The target was a DUF2218 domain-containing protein from Sphingomonas, or possibly one domain of it. Its binding site was a largely helical surface on which basic and aromatic side chains mingled, and the binder was a 118-residue nanobody.

Target sequence: MTNQCEGRVATASASRYLQQLCKHWSRRFAVEFDAATGRVPFDNGAVLELTAHDDSLALVLSVPTDGNDDRMRGVVEEHLNRFAFREAPLPFEWQEWKVNGHD

Starting nanobody: QVQLQESGGGLVQAGGSLRLSCAASGTSIRFQWAGWYRQAPGKERELVAGIDDDGDAGYADSVKSRFTISRDNAKNTVYLQMNSLKPEDTAVYYCAADDPGLLDTLYWGQGTQVTVSS

The two are predicted to dock like this:
């Protein structure tokens, strides 16, 4: 069972941030990415998926139902804000968490 | 355990230069991101420069063009070259580094004082 949260960040630099973040985590996790999409499977069962658009970065964060929802979302925000330091704080817009009871 | 130690701080007149160093020690040190923060009395700690392992660097507007962050992986050291210093740059400067294997942890140095007199 996982909880899933969709997010979006308005930015003209979505592809740059996607690649920086994916490269950062690829040293530890089995990350797959290109200039437009990325998938980061963390070792705690959480998965971050990223899609770069011309004017935004789309995020889908899936977290096991173990109480780490807010923690993992904070991890994503902190890392993106550091790489995007020039325009931080980024304007994150997150949807409500949804339970994926069939995962 | 990783330890970060800053050095190079001191007293300097306005218009002068200082170079800060941040030496990392520990068993295995592979920082993807490193940065310099500063904290003036009565103010919150602020990030002034950051650098990733590709050498892509970002700066706060207040220090842009005057400060340069760099890294020397062979020495496991991160530098902050501070030129054209102003009294407003007076603060304790802290080195921080991000460990890719730790999701929400920064390593922090103890800080080095920079004082710019007018």

Numbering runs sequentially along each chain and follows no antibody scheme. The target's helices supplied K23, H24, W25, R27 and R28 in one stretch and R71, M72, V75, H79, R82 and F83 in another, with F42 on a strand and F29, F85 and R86 in loops. All structures and binding effects described here were computed, not measured. Each mutant was made from, and compared with, the best design so far, called the incumbent.

## P100G

The first change replaced the nanobody's P100, which rested against target H24 from CDR3. P100G was predicted to lower affinity sharply and was discarded. No reliable pose emerged, perhaps because exchanging rigid proline for flexible glycine loosened the loop.

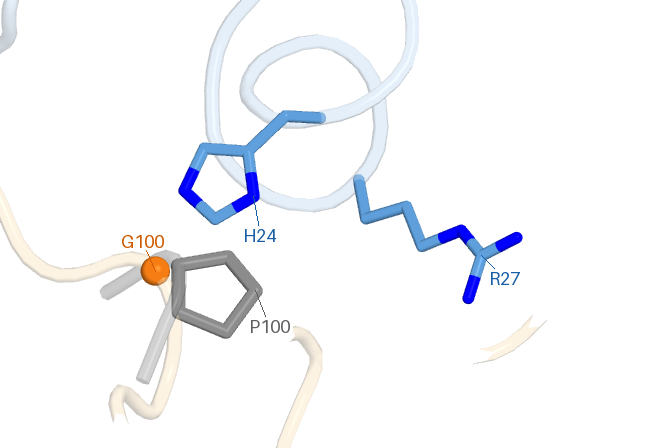
P100G near target H24 and R27, with the old side chain in gray, the new in orange and target residues in blue. Only one of the repeated predictions is pictured each time, with dashes for its possible hydrogen bonds; the text counts only contacts that most of the models share.

## D53S

In CDR2, D53 formed salt bridges with target K23 and R27. D53S strongly favored complex formation in the prediction, and this mutant became the incumbent. The serine made no lasting contact, while binder F31 settled against target R27 and two contacts with target H24 lapsed. These shifts did not explain the gain, although removing a charge may have eased repulsion among the binder's neighboring D52, D54 and D56.

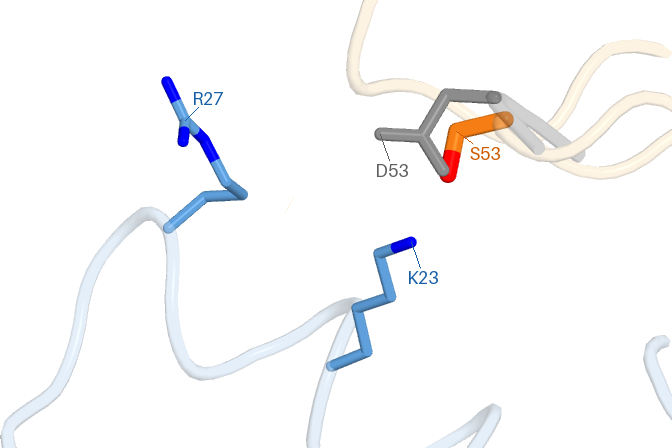
D53S beside target K23 and R27.

## D56Y and P100S

D56, in CDR2, paired with target R16 and R86 and hydrogen-bonded to Q20; P100 now lay against target H24, W25 and R27. With D56Y and P100S, the modelled interaction was severely undermined, and both were rejected. The tyrosine touched both arginines but offered no opposing charge, and the serine retained only H24. Either loss could have been responsible.

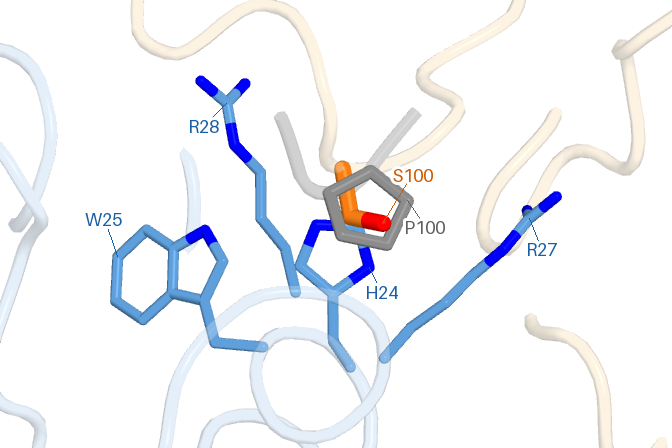
P100S with target H24, W25, R27 and R28.

## G101S and D104N

Within CDR3, G101 grazed target R28, while D104 formed a salt bridge with R71 and leaned on V75. Given G101S and D104N, predicted binding dropped steeply, and the incumbent stood. S101 remained peripheral, and N104 only brushed target E78 and H79. Losing the charge opposite R71 was a plausible cause, though not an isolated one.

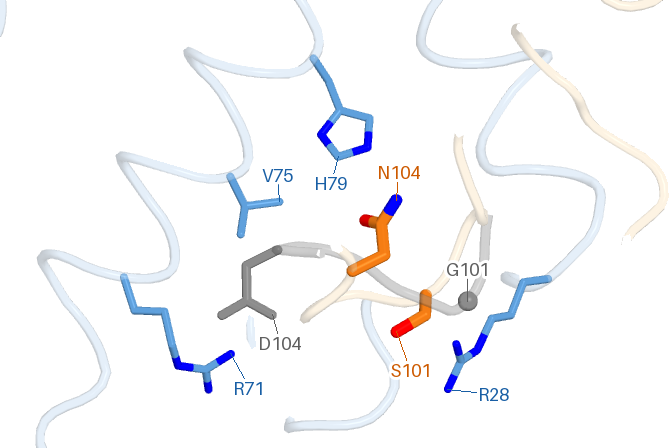
D104N and G101S with target R28, R71, V75 and H79.

## G101L and L106R

These CDR3 changes involved residues that only skimmed the target, G101 at R28 and L106 at R82. The result for G101L with L106R was much worse predicted binding, and neither was kept. No pose could be assigned with confidence. Leucine may have crowded the loop, or the new arginine may have been repelled by target R82.

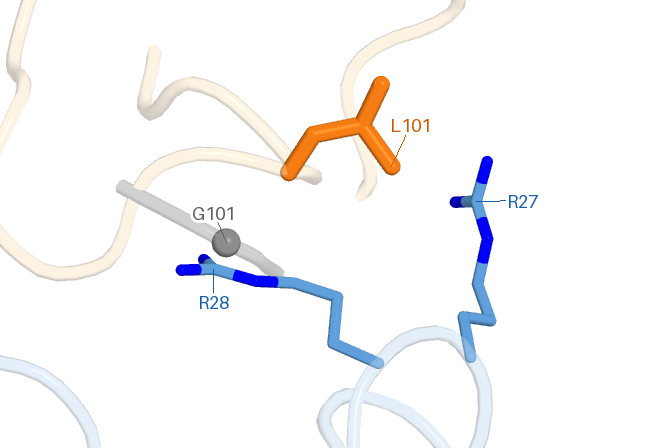
G101L near target R27 and R28.

## F31D and A34M

In CDR1, F31 lay against target R27, and A34 had no regular partner. Together, F31D and A34M raised predicted affinity, and both were carried forward. D31 preserved the packing and added a salt bridge to R27, whereas M34 stayed clear of the target. Elsewhere, binder D61 paired with target R86 and D98 regained its hydrogen bond to H24, while D52 and D56 lost contacts. Charge pairing with R27 was an appealing explanation, but methionine could have contributed indirectly.

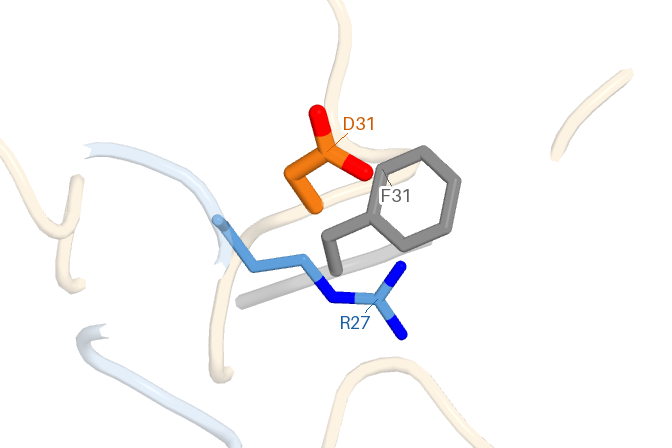
F31D beside target R27.

## G101H and L103V

G101 grazed target R28 and F29, and nearby L103 nestled among target F29, F42, M72 and V75. G101H with L103V was computed to disfavor complex formation heavily and was set aside. The histidine met R28, but the valine reached only W25 and F29. The shorter side chain probably underfilled this hydrophobic pocket, although the histidine may also have mattered.

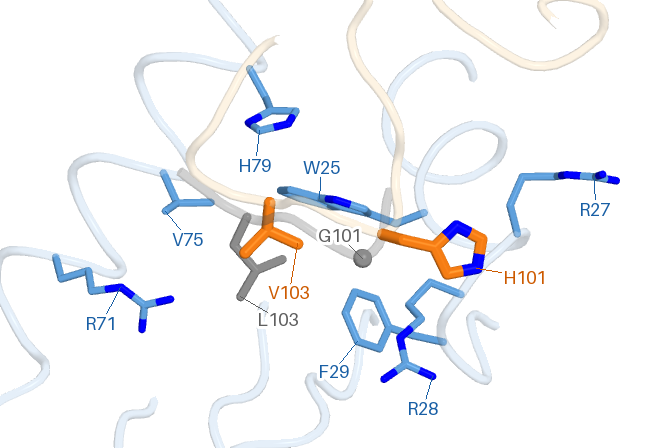
L103V and G101H with target W25, R27, R28, F29, R71, V75 and H79.

## G101A

G101, lightly touching target R28 and F29, was next changed alone. Under G101A the predicted interaction was essentially undisturbed, and glycine was retained. The alanine rested on R28, suggesting that a methyl group fitted there but added little.

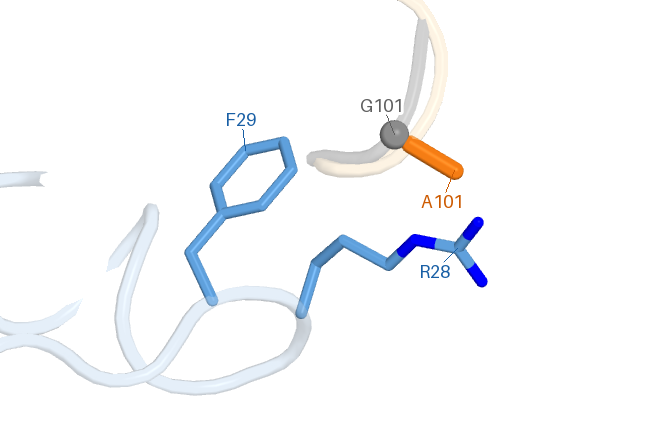
G101A near target R28 and F29.

## D98Y

D98, in CDR3, hydrogen-bonded to target H24 and H79 and formed a salt bridge with R82. Given D98Y, expected binding fell greatly, and the mutant was dropped. The tyrosine packed against all three and F83, and hydrogen-bonded to R82, but the pose shifted and binder D31 lost target R27. Broader contact apparently could not replace a compact carboxylate serving three polar partners.

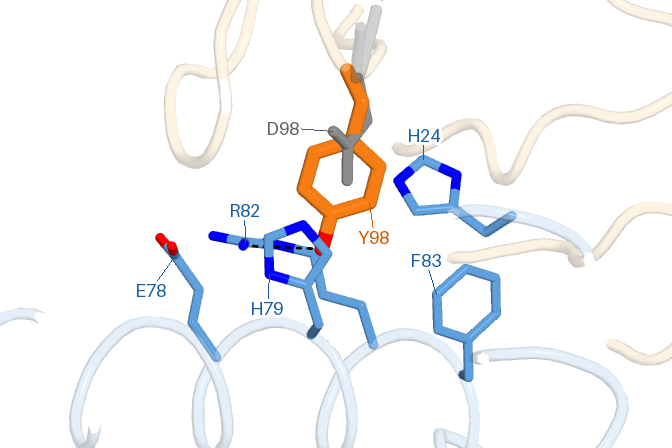
D98Y with target H24, E78, H79, R82 and F83.

## P100I

In this incumbent, P100 sat against target H24 and R27. The forecast for P100I was far weaker binding, so proline stayed. Isoleucine made only glancing contact with target H24 and R28, and the distant pairing of binder D61 with target R86 disappeared. Hydrophobicity alone seemed a poor substitute for the proline ring.

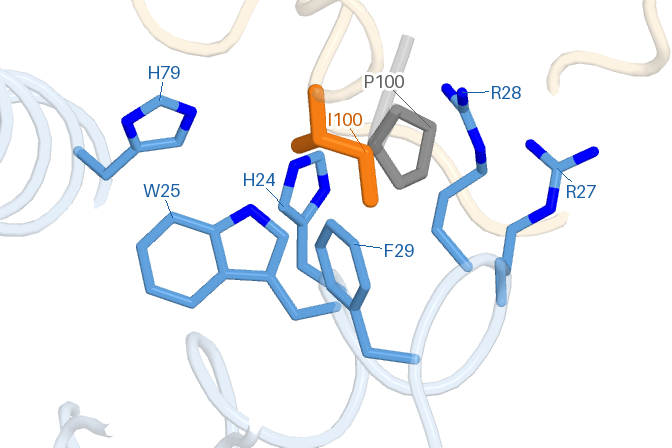
P100I with target H24, W25, R27, R28, F29 and H79.

## Q32F and G58L

Q32, in CDR1, had no persistent contact, and G58, in CDR2, just reached target F85. Q32F and G58L together increased computed affinity, giving a new incumbent. L58 packed against F85, while F32 remained out of contact, and binder D54 and L106 lost some packing. Covering the aromatic ring with leucine was the likelier benefit, but the changes were not separated.

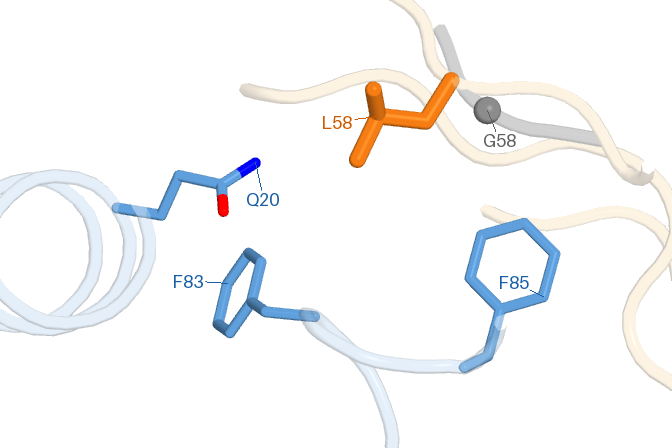
G58L with target Q20, F83 and F85.

## W33M and P100N

W33, in CDR1, lay against target R82 and F83, and P100 against H24, W25 and R27. W33M with P100N was predicted to disfavor the complex strongly and was not adopted. No dependable pose was found. Losing proline may have sufficed, so the value of tryptophan's broad ring remained uncertain.

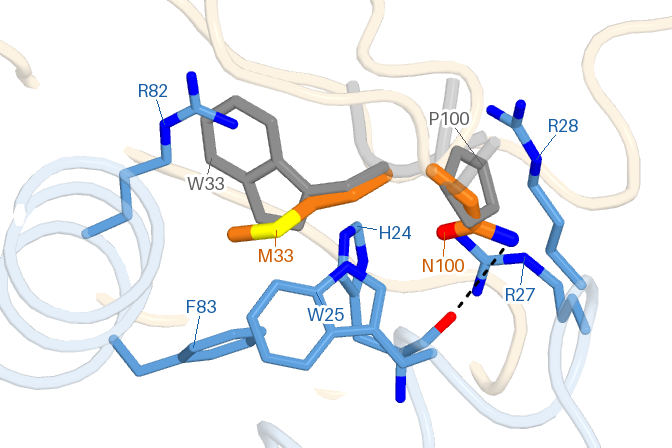
P100N and W33M with target H24, W25, R27, R28, R82 and F83.

## S53N and Y59L

In CDR2, S53 brushed target R27, and the backbone of Y59 hydrogen-bonded to target R86. S53N and Y59L left the modelled interaction about as it was, and the incumbent remained. N53 packed on R27, and L59 kept the hydrogen bond, as might be expected of a contact made through the main chain.

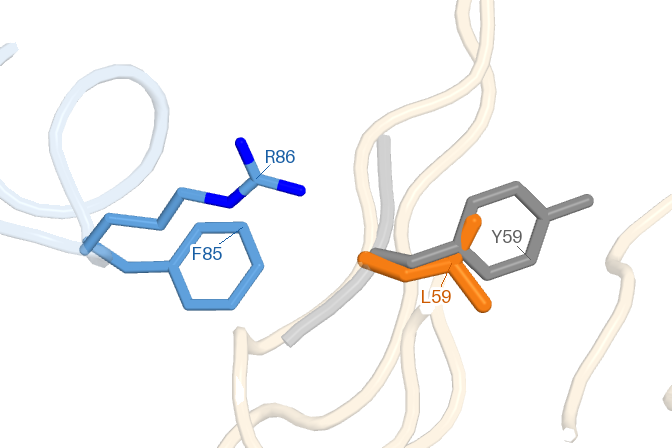
Y59L near target F85 and R86.

## S28T and P100V

The binder's S28, in CDR1, made no consistent contact, while P100 adjoined target H24, W25 and R27. With S28T and P100V, predicted binding declined sharply, and both were discarded. T28 stayed out of contact; V100 kept all three partners and added target R28. The contacts thus failed to explain the decline, which may have reflected the loss of proline's backbone constraint.

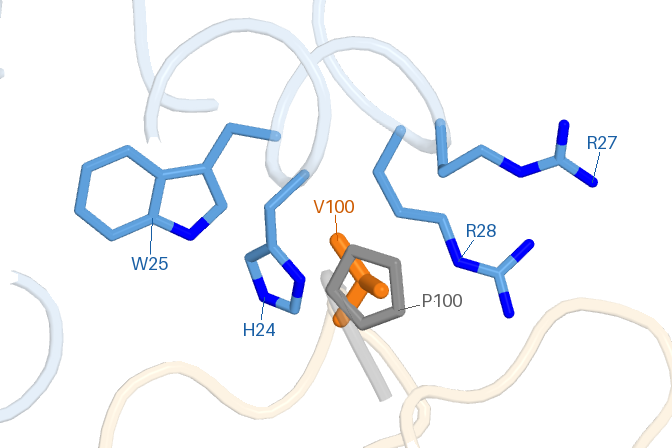
P100V with target H24, W25, R27 and R28.

## G101T and D104Y

G101 lay at the edge of target R28 and F29, and D104 engaged target R71 and V75. The prediction for G101T with D104Y was much poorer binding, and neither was kept. T101 touched R28, and Y104 spread over R71, M72 and V75 without the salt bridge. Packing may not have compensated for the charge, though threonine could also have strained the loop.

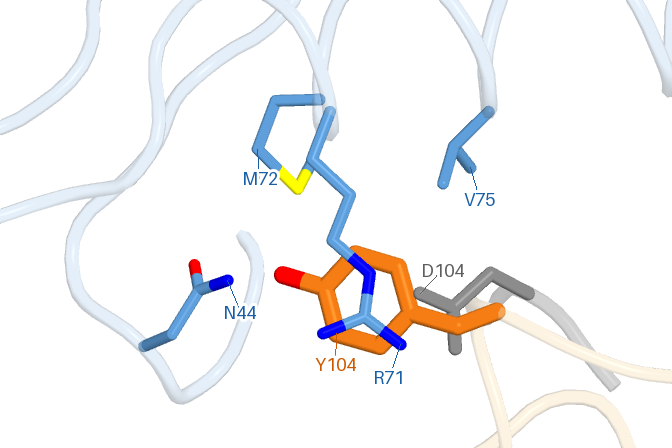
D104Y with target N44, R71, M72 and V75.

## L58F

The binder's L58 rested on target F85. L58F kept predicted affinity roughly unchanged, and leucine was retained. Phenylalanine contacted the same residue, implying that an aliphatic or an aromatic group could cover it about equally well.

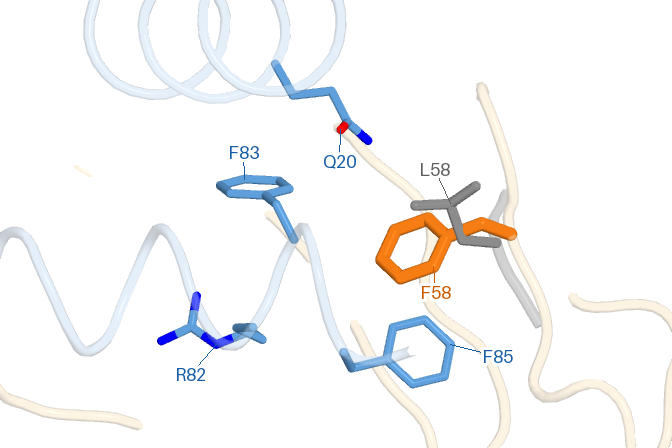
L58F with target Q20, R82, F83 and F85.

## D98G

D98 still linked target H24, H79 and R82. D98G greatly disfavored complex formation in the model and was rejected. Glycine scarcely reached H24 and R82, and the hydrogen bonds and salt bridge vanished. Since tyrosine had also fared badly, the carboxylate itself seemed to be what mattered.

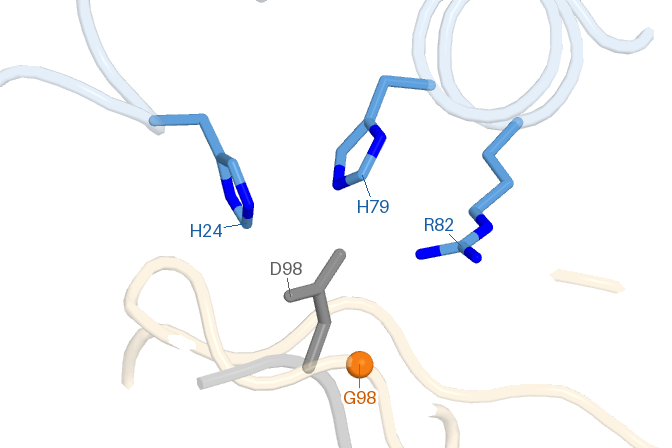
D98G with target H24, H79 and R82.

## D98S and L103Q

D98 held its three polar partners, and L103 was surrounded by target W25, F29, F42, M72 and V75. With D98S and L103Q, the predicted interaction was badly weakened, and the incumbent stood. S98 made only a hydrogen bond to target R82, Q103 left the pocket for the fringe of E78 and H79, and binder D104 lost target R71. New backbone hydrogen bonds from CDR3 apparently could not offset the combined loss of charge pairing and hydrophobic burial.

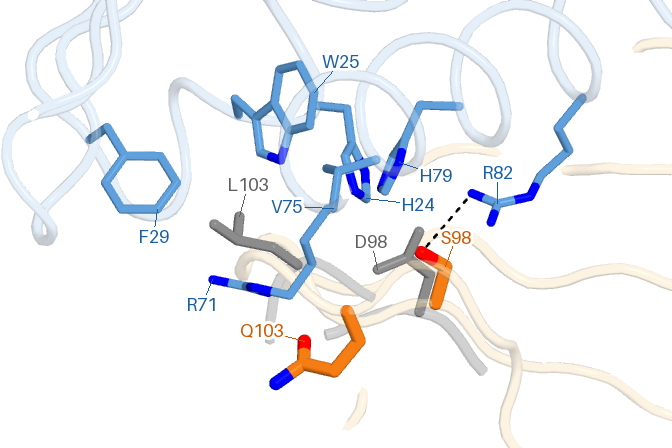
L103Q and D98S with target H24, W25, F29, R71, V75, H79 and R82.

## What the predictions favored

The best design overall carried F31D, Q32F, A34M, D53S and G58L. It had a confidently modelled interface and was predicted to bind far better than the starting nanobody.

Final nanobody: QVQLQESGGGLVQAGGSLRLSCAASGTSIRDFWMGWYRQAPGKERELVAGIDSDGDALYADSVKSRFTISRDNAKNTVYLQMNSLKPEDTAVYYCAADDPGLLDTLYWGQGTQVTVSS

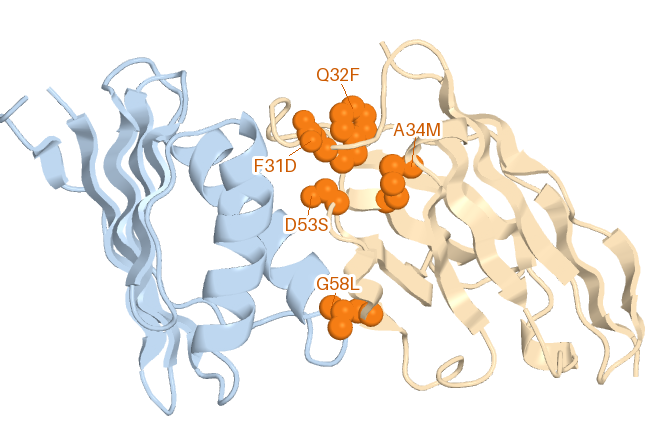
The final complex, with the target in pale blue, the binder in pale orange and side chains differing from the start as orange spheres.

The predictions favored leaving CDR3 intact. Single changes supported aspartate at binder position 98, amid target H24, H79 and R82, and proline at 100, against target H24, W25 and R27. Paired changes pointed less firmly to leucine at 103 for the hydrophobic pocket and aspartate at 104 opposite target R71. Position 101 accepted glycine or alanine; larger residues appeared only in poorly faring pairs.

Outside CDR3, the favored binder offered acids to the target's basic residues, with D31 facing R27, D52, D54 and D56 facing K23, and D61 facing R86. Position 53, however, did better with neutral serine despite losing salt bridges. Binder W33 covered target R82 and F83, and either leucine or phenylalanine at 58 suited target F85. The predictions argued against replacing P100, removing the CDR3 acids, or making L103 shorter or polar, even when the substitute gained new contacts.